Editing a nanobody against an FMN reductase-like protein

The target is an NADPH-dependent FMN reductase-like domain-containing protein from Actinomycetes.

Target sequence: MEILGIAGSLRAQSFNRRLLAAARHELPEDARLVVWDGLAAVPPFDEDAEDGPVPPAVAGLREAIGSATALLIATPEYNGSLPGQLKNALDWASRPHGAGVLTGKPVAVVGASPSPNGAALAQGDLLRVLATAGASVVGGPVAVGQAFRRFDEHDRLLDHDLREALGGVLAELVGRVVA

Starting nanobody, numbered sequentially along the chain: EVQLVESGGGLVQPGGSLRLSCAASGRGFRIYEMAWYRQAPGKGRELVAGIDDGGSTEYADSVKGRFTISRDNAKNTLYLQMNSLRPEDTAVYYCAALVVPDSIDQPTDDDYTEYWGQGTLVTVSS

All structures and binding outcomes here are computed, not measured.

Candidate 1, Y32H+L98Y, scores far below the starting design, which remains the baseline. The binder's Y32 in CDR1 rests on target P114, while L98 in CDR3 sits against target F15, P114 and F148. The edited nanobody cannot be placed reliably. A larger, hydroxyl-bearing ring at 98 may suit that nonpolar patch poorly, though either edit could be responsible.

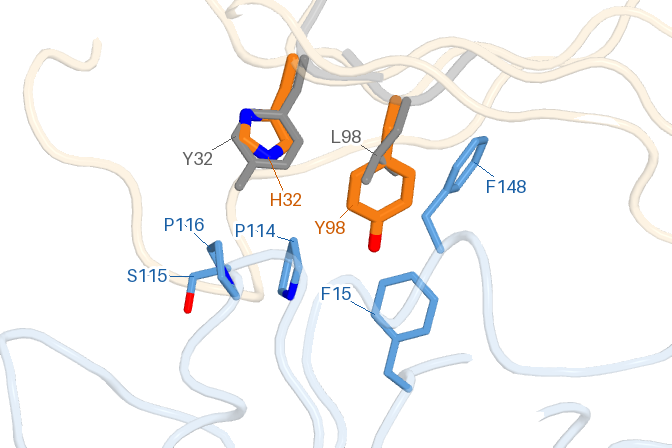
Y32H+L98Y near target F15, P114 and F148, with old side chains gray, new ones orange and target residues blue. The close-ups each come from a single predicted structure, whose polar contacts are dashed; the description keeps to bonds found in a majority of the models.

Candidate 2, E33D+E114A, is predicted to be strongly deleterious. In the baseline, E33 in CDR1 forms a salt bridge with target R149, E114 in CDR3 forms one with target R18, and both touch target F148. No dependable binding mode emerges. Aspartate keeps its charge whereas alanine gives up both charge and bulk, making E114A the likelier culprit on chemical grounds.

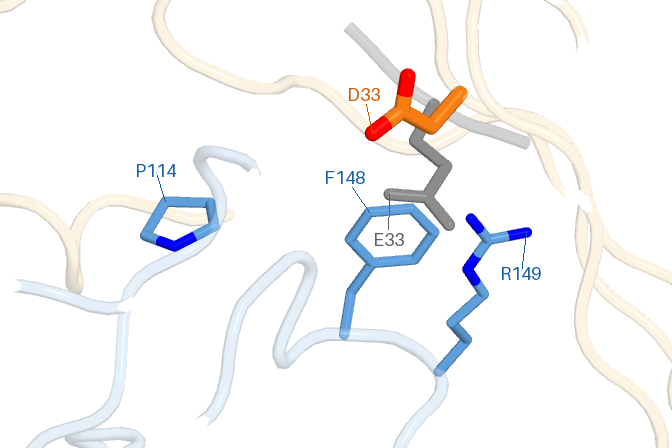
E33D beside target P114, F148 and R149.

With candidate 3, Y32K+Y112W, the modelled interaction gets stronger. Lysine loses the tyrosine's contact with target P114 and finds no stable partner. In CDR3, W112 does what Y112 did, lying on P114 and hydrogen bonding through its backbone to target R11. Elsewhere, binder S56 loses its bond to target R149, and L98 leaves P114. The broader indole may bury more surface, but the contacts do not explain the gain. Both edits enter the baseline.

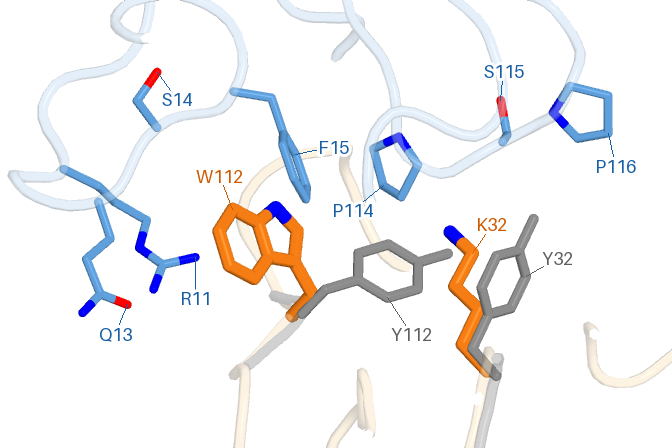
Y32K+Y112W with target R11, F15 and P114 to P116.

Candidate 4, E58R+W112Y, is expected to reduce affinity sharply. The binder's E58 in CDR2 pairs with target R149 and R150. Arginine reaches target L158 and makes a salt bridge with D159, but also brings a positive charge close to R150, which plausibly outweighs those gains. The restored Y112 touches target P114 without the backbone bond to R11.

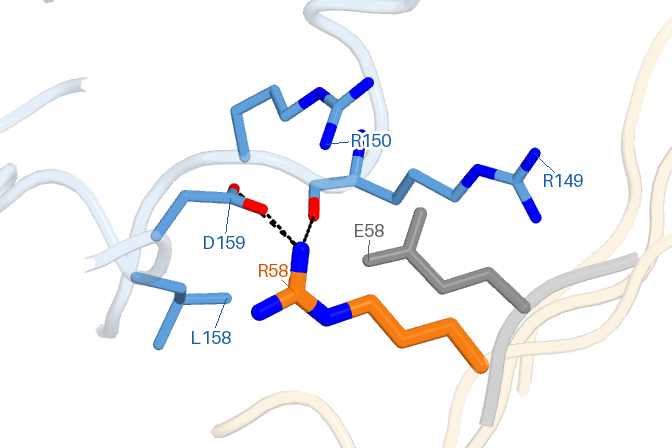
E58R among target R149, R150, L158 and D159.

For candidate 5, E33Y+L98M, the modelled interaction gets much weaker. Y33 lies against target F148 and R149 but cannot replace the glutamate's salt bridge, and M98 keeps F148 while losing target F15. The nanobody shifts, separating its E58 from target R150 and bringing its E46 near the like-charged target E153. The added packing seems a poor trade for the charge pairing.

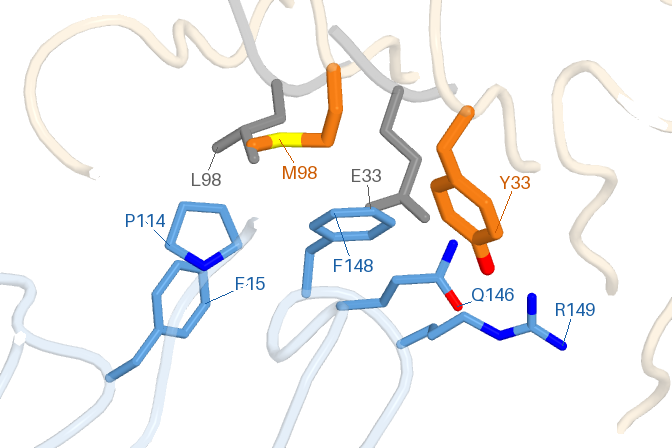
E33Y+L98M facing target F15, F148 and R149.

Candidate 6, E58Q+W112Y, scores below the baseline. Glutamine hydrogen bonds to target R149 but gives up the salt bridges to R149 and R150. Y112 keeps the tryptophan's contacts, while binder D109 loses its backbone-to-backbone bond with target E77. Only position 58 differs from candidate 4, so the milder loss suggests that these arginines tolerate a neutral neighbor better than a positive one.

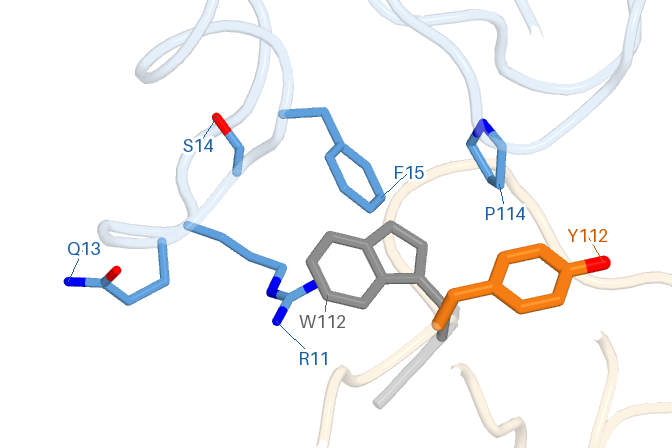
W112Y near target R11, F15 and P114.

Candidate 7, E58D+L98Y, is predicted to be highly deleterious. D58 touches target R149 but makes neither of the glutamate's salt bridges. Y98 meets the same target residues as leucine, yet binder D110 loses hydrogen bonds to target S9 and R11, and framework R45 loses its bond to target E153. The bulky ring may keep the nanobody from seating fully.

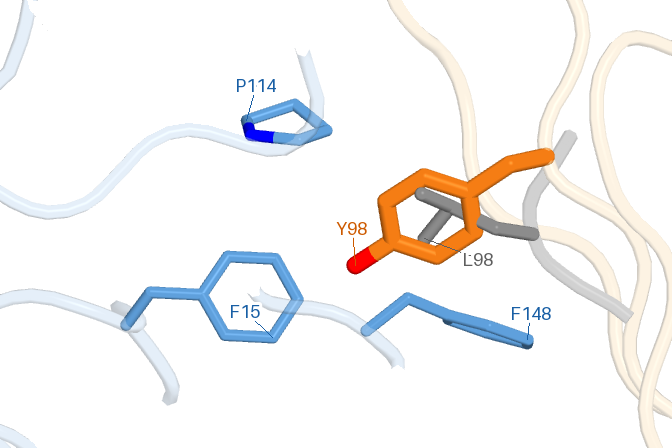
L98Y against target F15, P114 and F148.

Candidate 8, A97M+D109Y, scores far below the baseline. Within CDR3, A97 only grazes target F148, but D109 nestles among target P76, E77, S113 and P114, hydrogen bonding to S113 and the E77 backbone. The candidate yields no trustworthy complex. Tyrosine is probably too large for that polar niche, although the methionine may contribute.

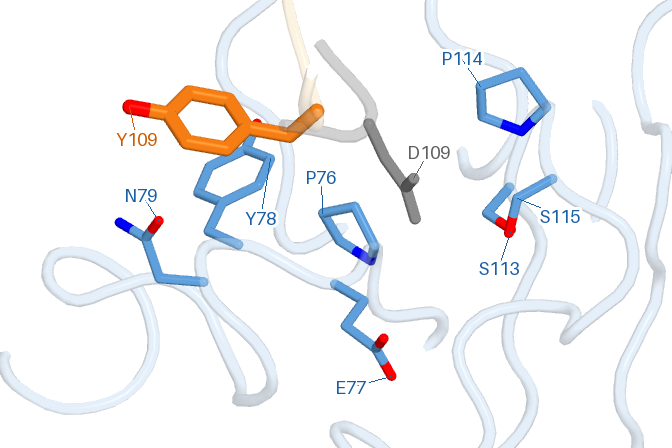
D109Y amid target P76 to N79 and S113 to S115.

Candidate 9, E58D+L98V, is expected to enhance affinity. This time D58 forms salt bridges with both target R149 and R150, while V98 keeps target F148 and lets go of F15. Binder T108 gains a bond to the target E77 backbone, though binder E33 and A96 slip off F148. Candidate 7 differs only at 98, so valine is clearly preferred to tyrosine there, perhaps because it leaves room for the shorter acid to reach its partners. Both edits are carried forward.

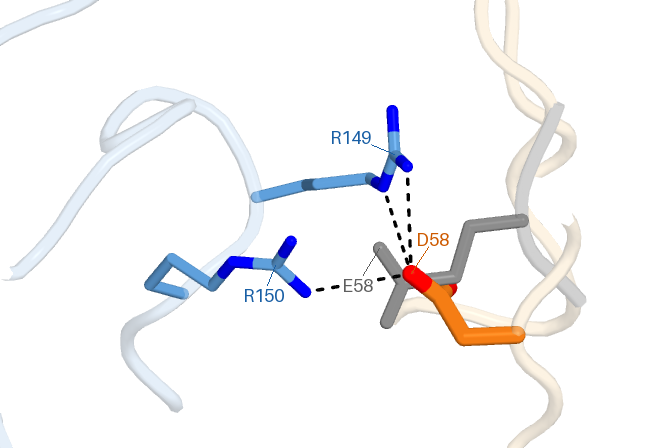
E58D beside target R149 and R150.

With candidate 10, D52Q+W112V, the modelled interaction gets far weaker. In the updated baseline, D52 in CDR2 hydrogen bonds to target Q146, and W112 spreads over target P114, S115 and P116. The new contacts are unknown because the placement is uncertain. Valine presumably covers much less of this proline-rich loop, but its effect cannot be separated from that of D52Q.

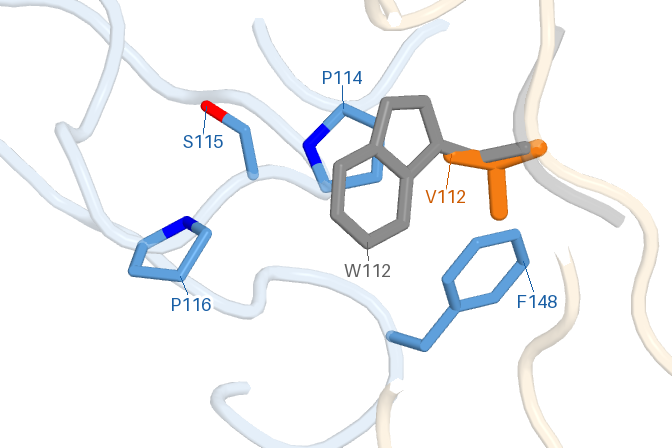
W112V overlaid on the earlier pose, near target P114 to P116 and F148.

Candidate 11, D52T+D109S+D110E, is expected to reduce affinity greatly. The edits alter the binder residues that hydrogen bond to target Q146 (D52), bond to target E77 and S113 (D109), and form a salt bridge with target R11 (D110). No convincing arrangement results. All the replacements are polar, which suggests that charge or exact reach matters in at least one of these places.

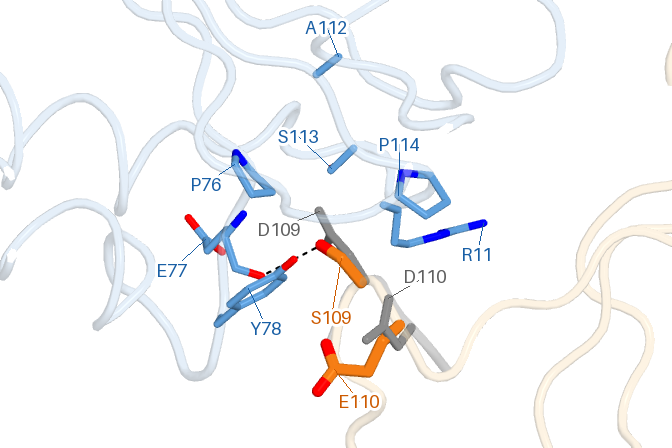
D109S+D110E with target R11, E77, Y78 and S113.

Candidate 12, D52M+D109I, is predicted to be severely deleterious. Neither hydrophobic side chain can reproduce the aspartates' hydrogen bonds to target Q146, S113 and the E77 backbone, and the nanobody finds no well-defined position. Leaving those polar groups without partners is a likely cost.

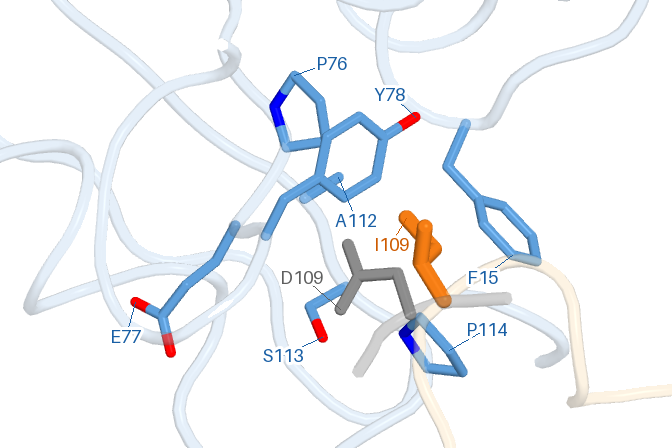
D109I near target P76, E77, S113 and P114.

Candidate 13, E33R+W112S, scores far below the baseline. Arginine reverses the charge that pairs with target R149, and serine removes the ring covering target P114 to P116. Repulsion and lost packing are both reasonable explanations, but there is no reliable structure to check them against.

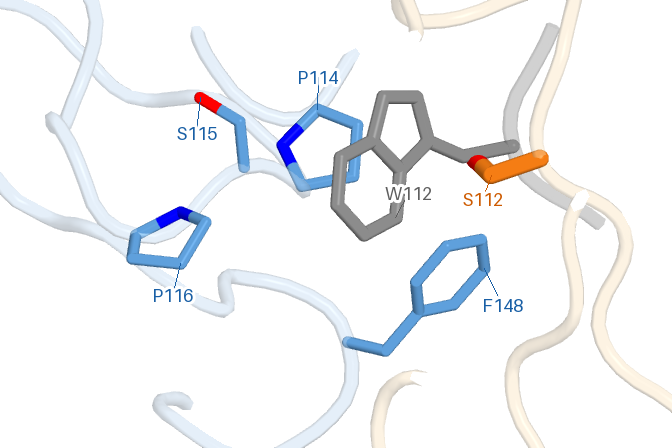
W112S superimposed on the earlier pose, beside target P114 to P116 and F148.

For candidate 14, G50D+W112A, the modelled interaction again gets much weaker. The binder's G50 in CDR2 only brushes target R149. An acid there could attract the arginine, but might not fit where glycine does, while alanine strips away the indole's packing on the target's proline loop. The binding mode is unresolved, leaving both possibilities open.

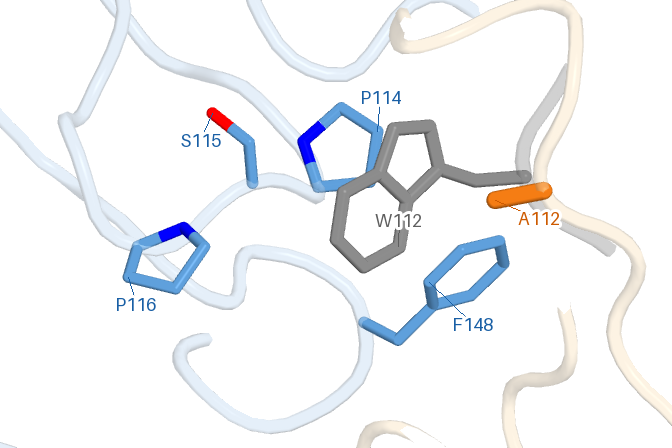
W112A laid onto the earlier pose, with target P114 to P116 and F148.

Candidate 15, D52K+T113I, is expected to reduce affinity substantially. Lysine exchanges the hydrogen bond to target Q146 for a positive charge near target R149, and binder D58 loses its salt bridge to target R150. Position 113 in CDR3 merely skims target F148 before and after, so repulsion at 52 is the more plausible cause.

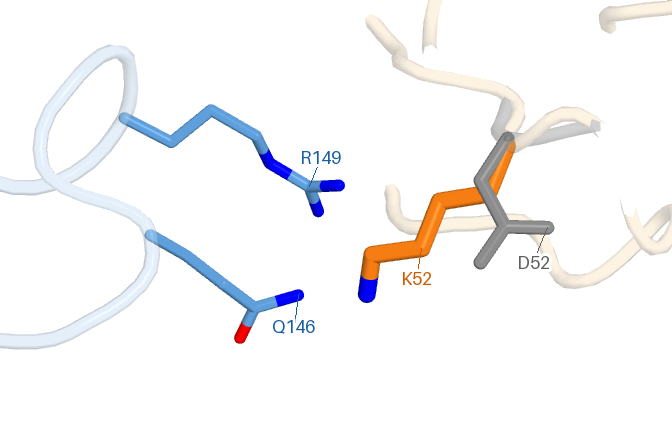
D52K near target Q146 and R149, with the old binder laid onto the new pose.

Candidate 16, E33D+V98L+D102S, is predicted to be beneficial. D33 keeps the salt bridge to target R149 and packs against F148 and R149 instead of Q146. Leucine extends the contact at 98 from target F148 to F15 and P114. Binder K32 settles onto target P114 and S115 as W112 leaves them, and framework R45 regains its bond to target E153. Position 102 in CDR3 has no lasting contact either way. A closer fit around F148 may explain the gain, though no edit is isolated. All three join the baseline.

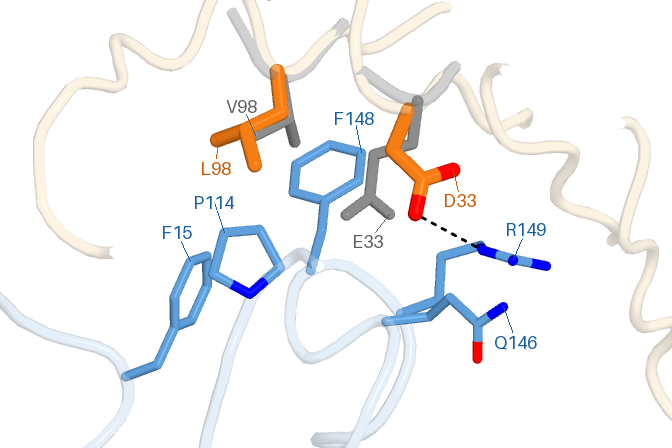
E33D+V98L near target F15, P114, F148 and R149, with the old binder laid onto the new pose.

Candidate 17, D33W+A96V, scores far below the baseline. Tryptophan still contacts target F148 and R149 but forfeits the salt bridge, and V96 in CDR3 loses alanine's light touch on F148. Binder K32 also leaves the target's proline loop. As with tyrosine in candidate 5, a ring at 33 appears to be no substitute for an acid.

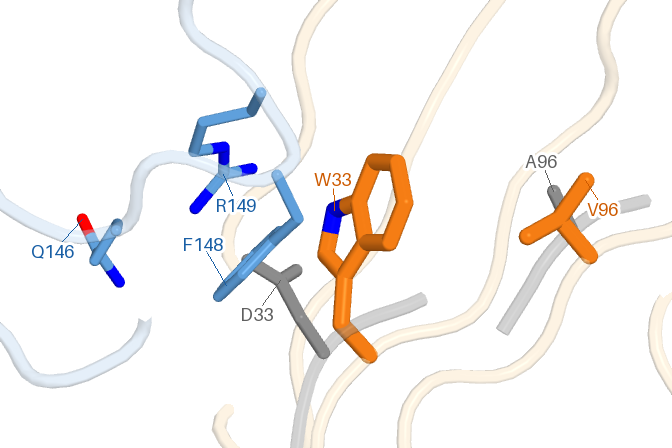
D33W+A96V beside target Q146, F148 and R149.

The best design is candidate 16, which scores far above the start and has a confidently predicted interface. It carries Y32K+E33D+E58D+D102S+Y112W, with leucine restored at 98.

Final sequence: EVQLVESGGGLVQPGGSLRLSCAASGRGFRIKDMAWYRQAPGKGRELVAGIDDGGSTDYADSVKGRFTISRDNAKNTLYLQMNSLRPEDTAVYYCAALVVPSSIDQPTDDDWTEYWGQGTLVTVSS

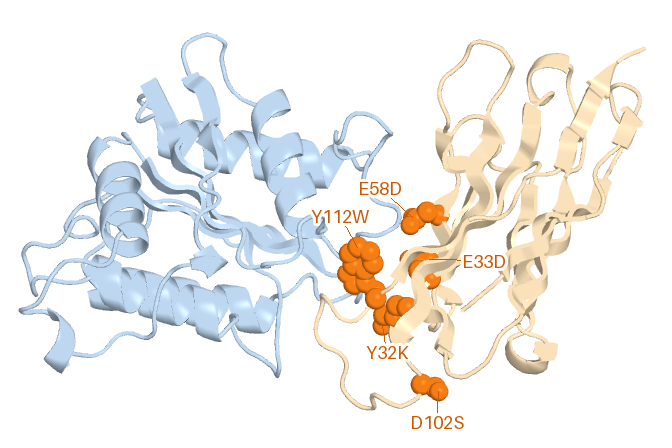
The whole final complex, with the target pale blue, the binder pale orange and side chains that differ from the start as orange spheres.

The predictions favor an acidic face opposite target R149 and R150, with carboxylates at binder positions 33 and 58 and with D52 nearby bonding to target Q146. At binder position 98 they favor a branched aliphatic side chain, leucine or valine, against target F148. Further along CDR3, the best design keeps D109 bonded to target E77 and S113, and D110 bonded to target S9, R11 and Y78. Tryptophan is favored at 112, where it finally rests on target R11 and F15, while binder K32 covers target P114 and S115.

Because the edits come in groups, the warnings are inferences. The predictions argue against positive charge at binder positions 33, 52 or 58, aromatic rings at 33 or 98, small side chains at 112, and giving up D109 or E114.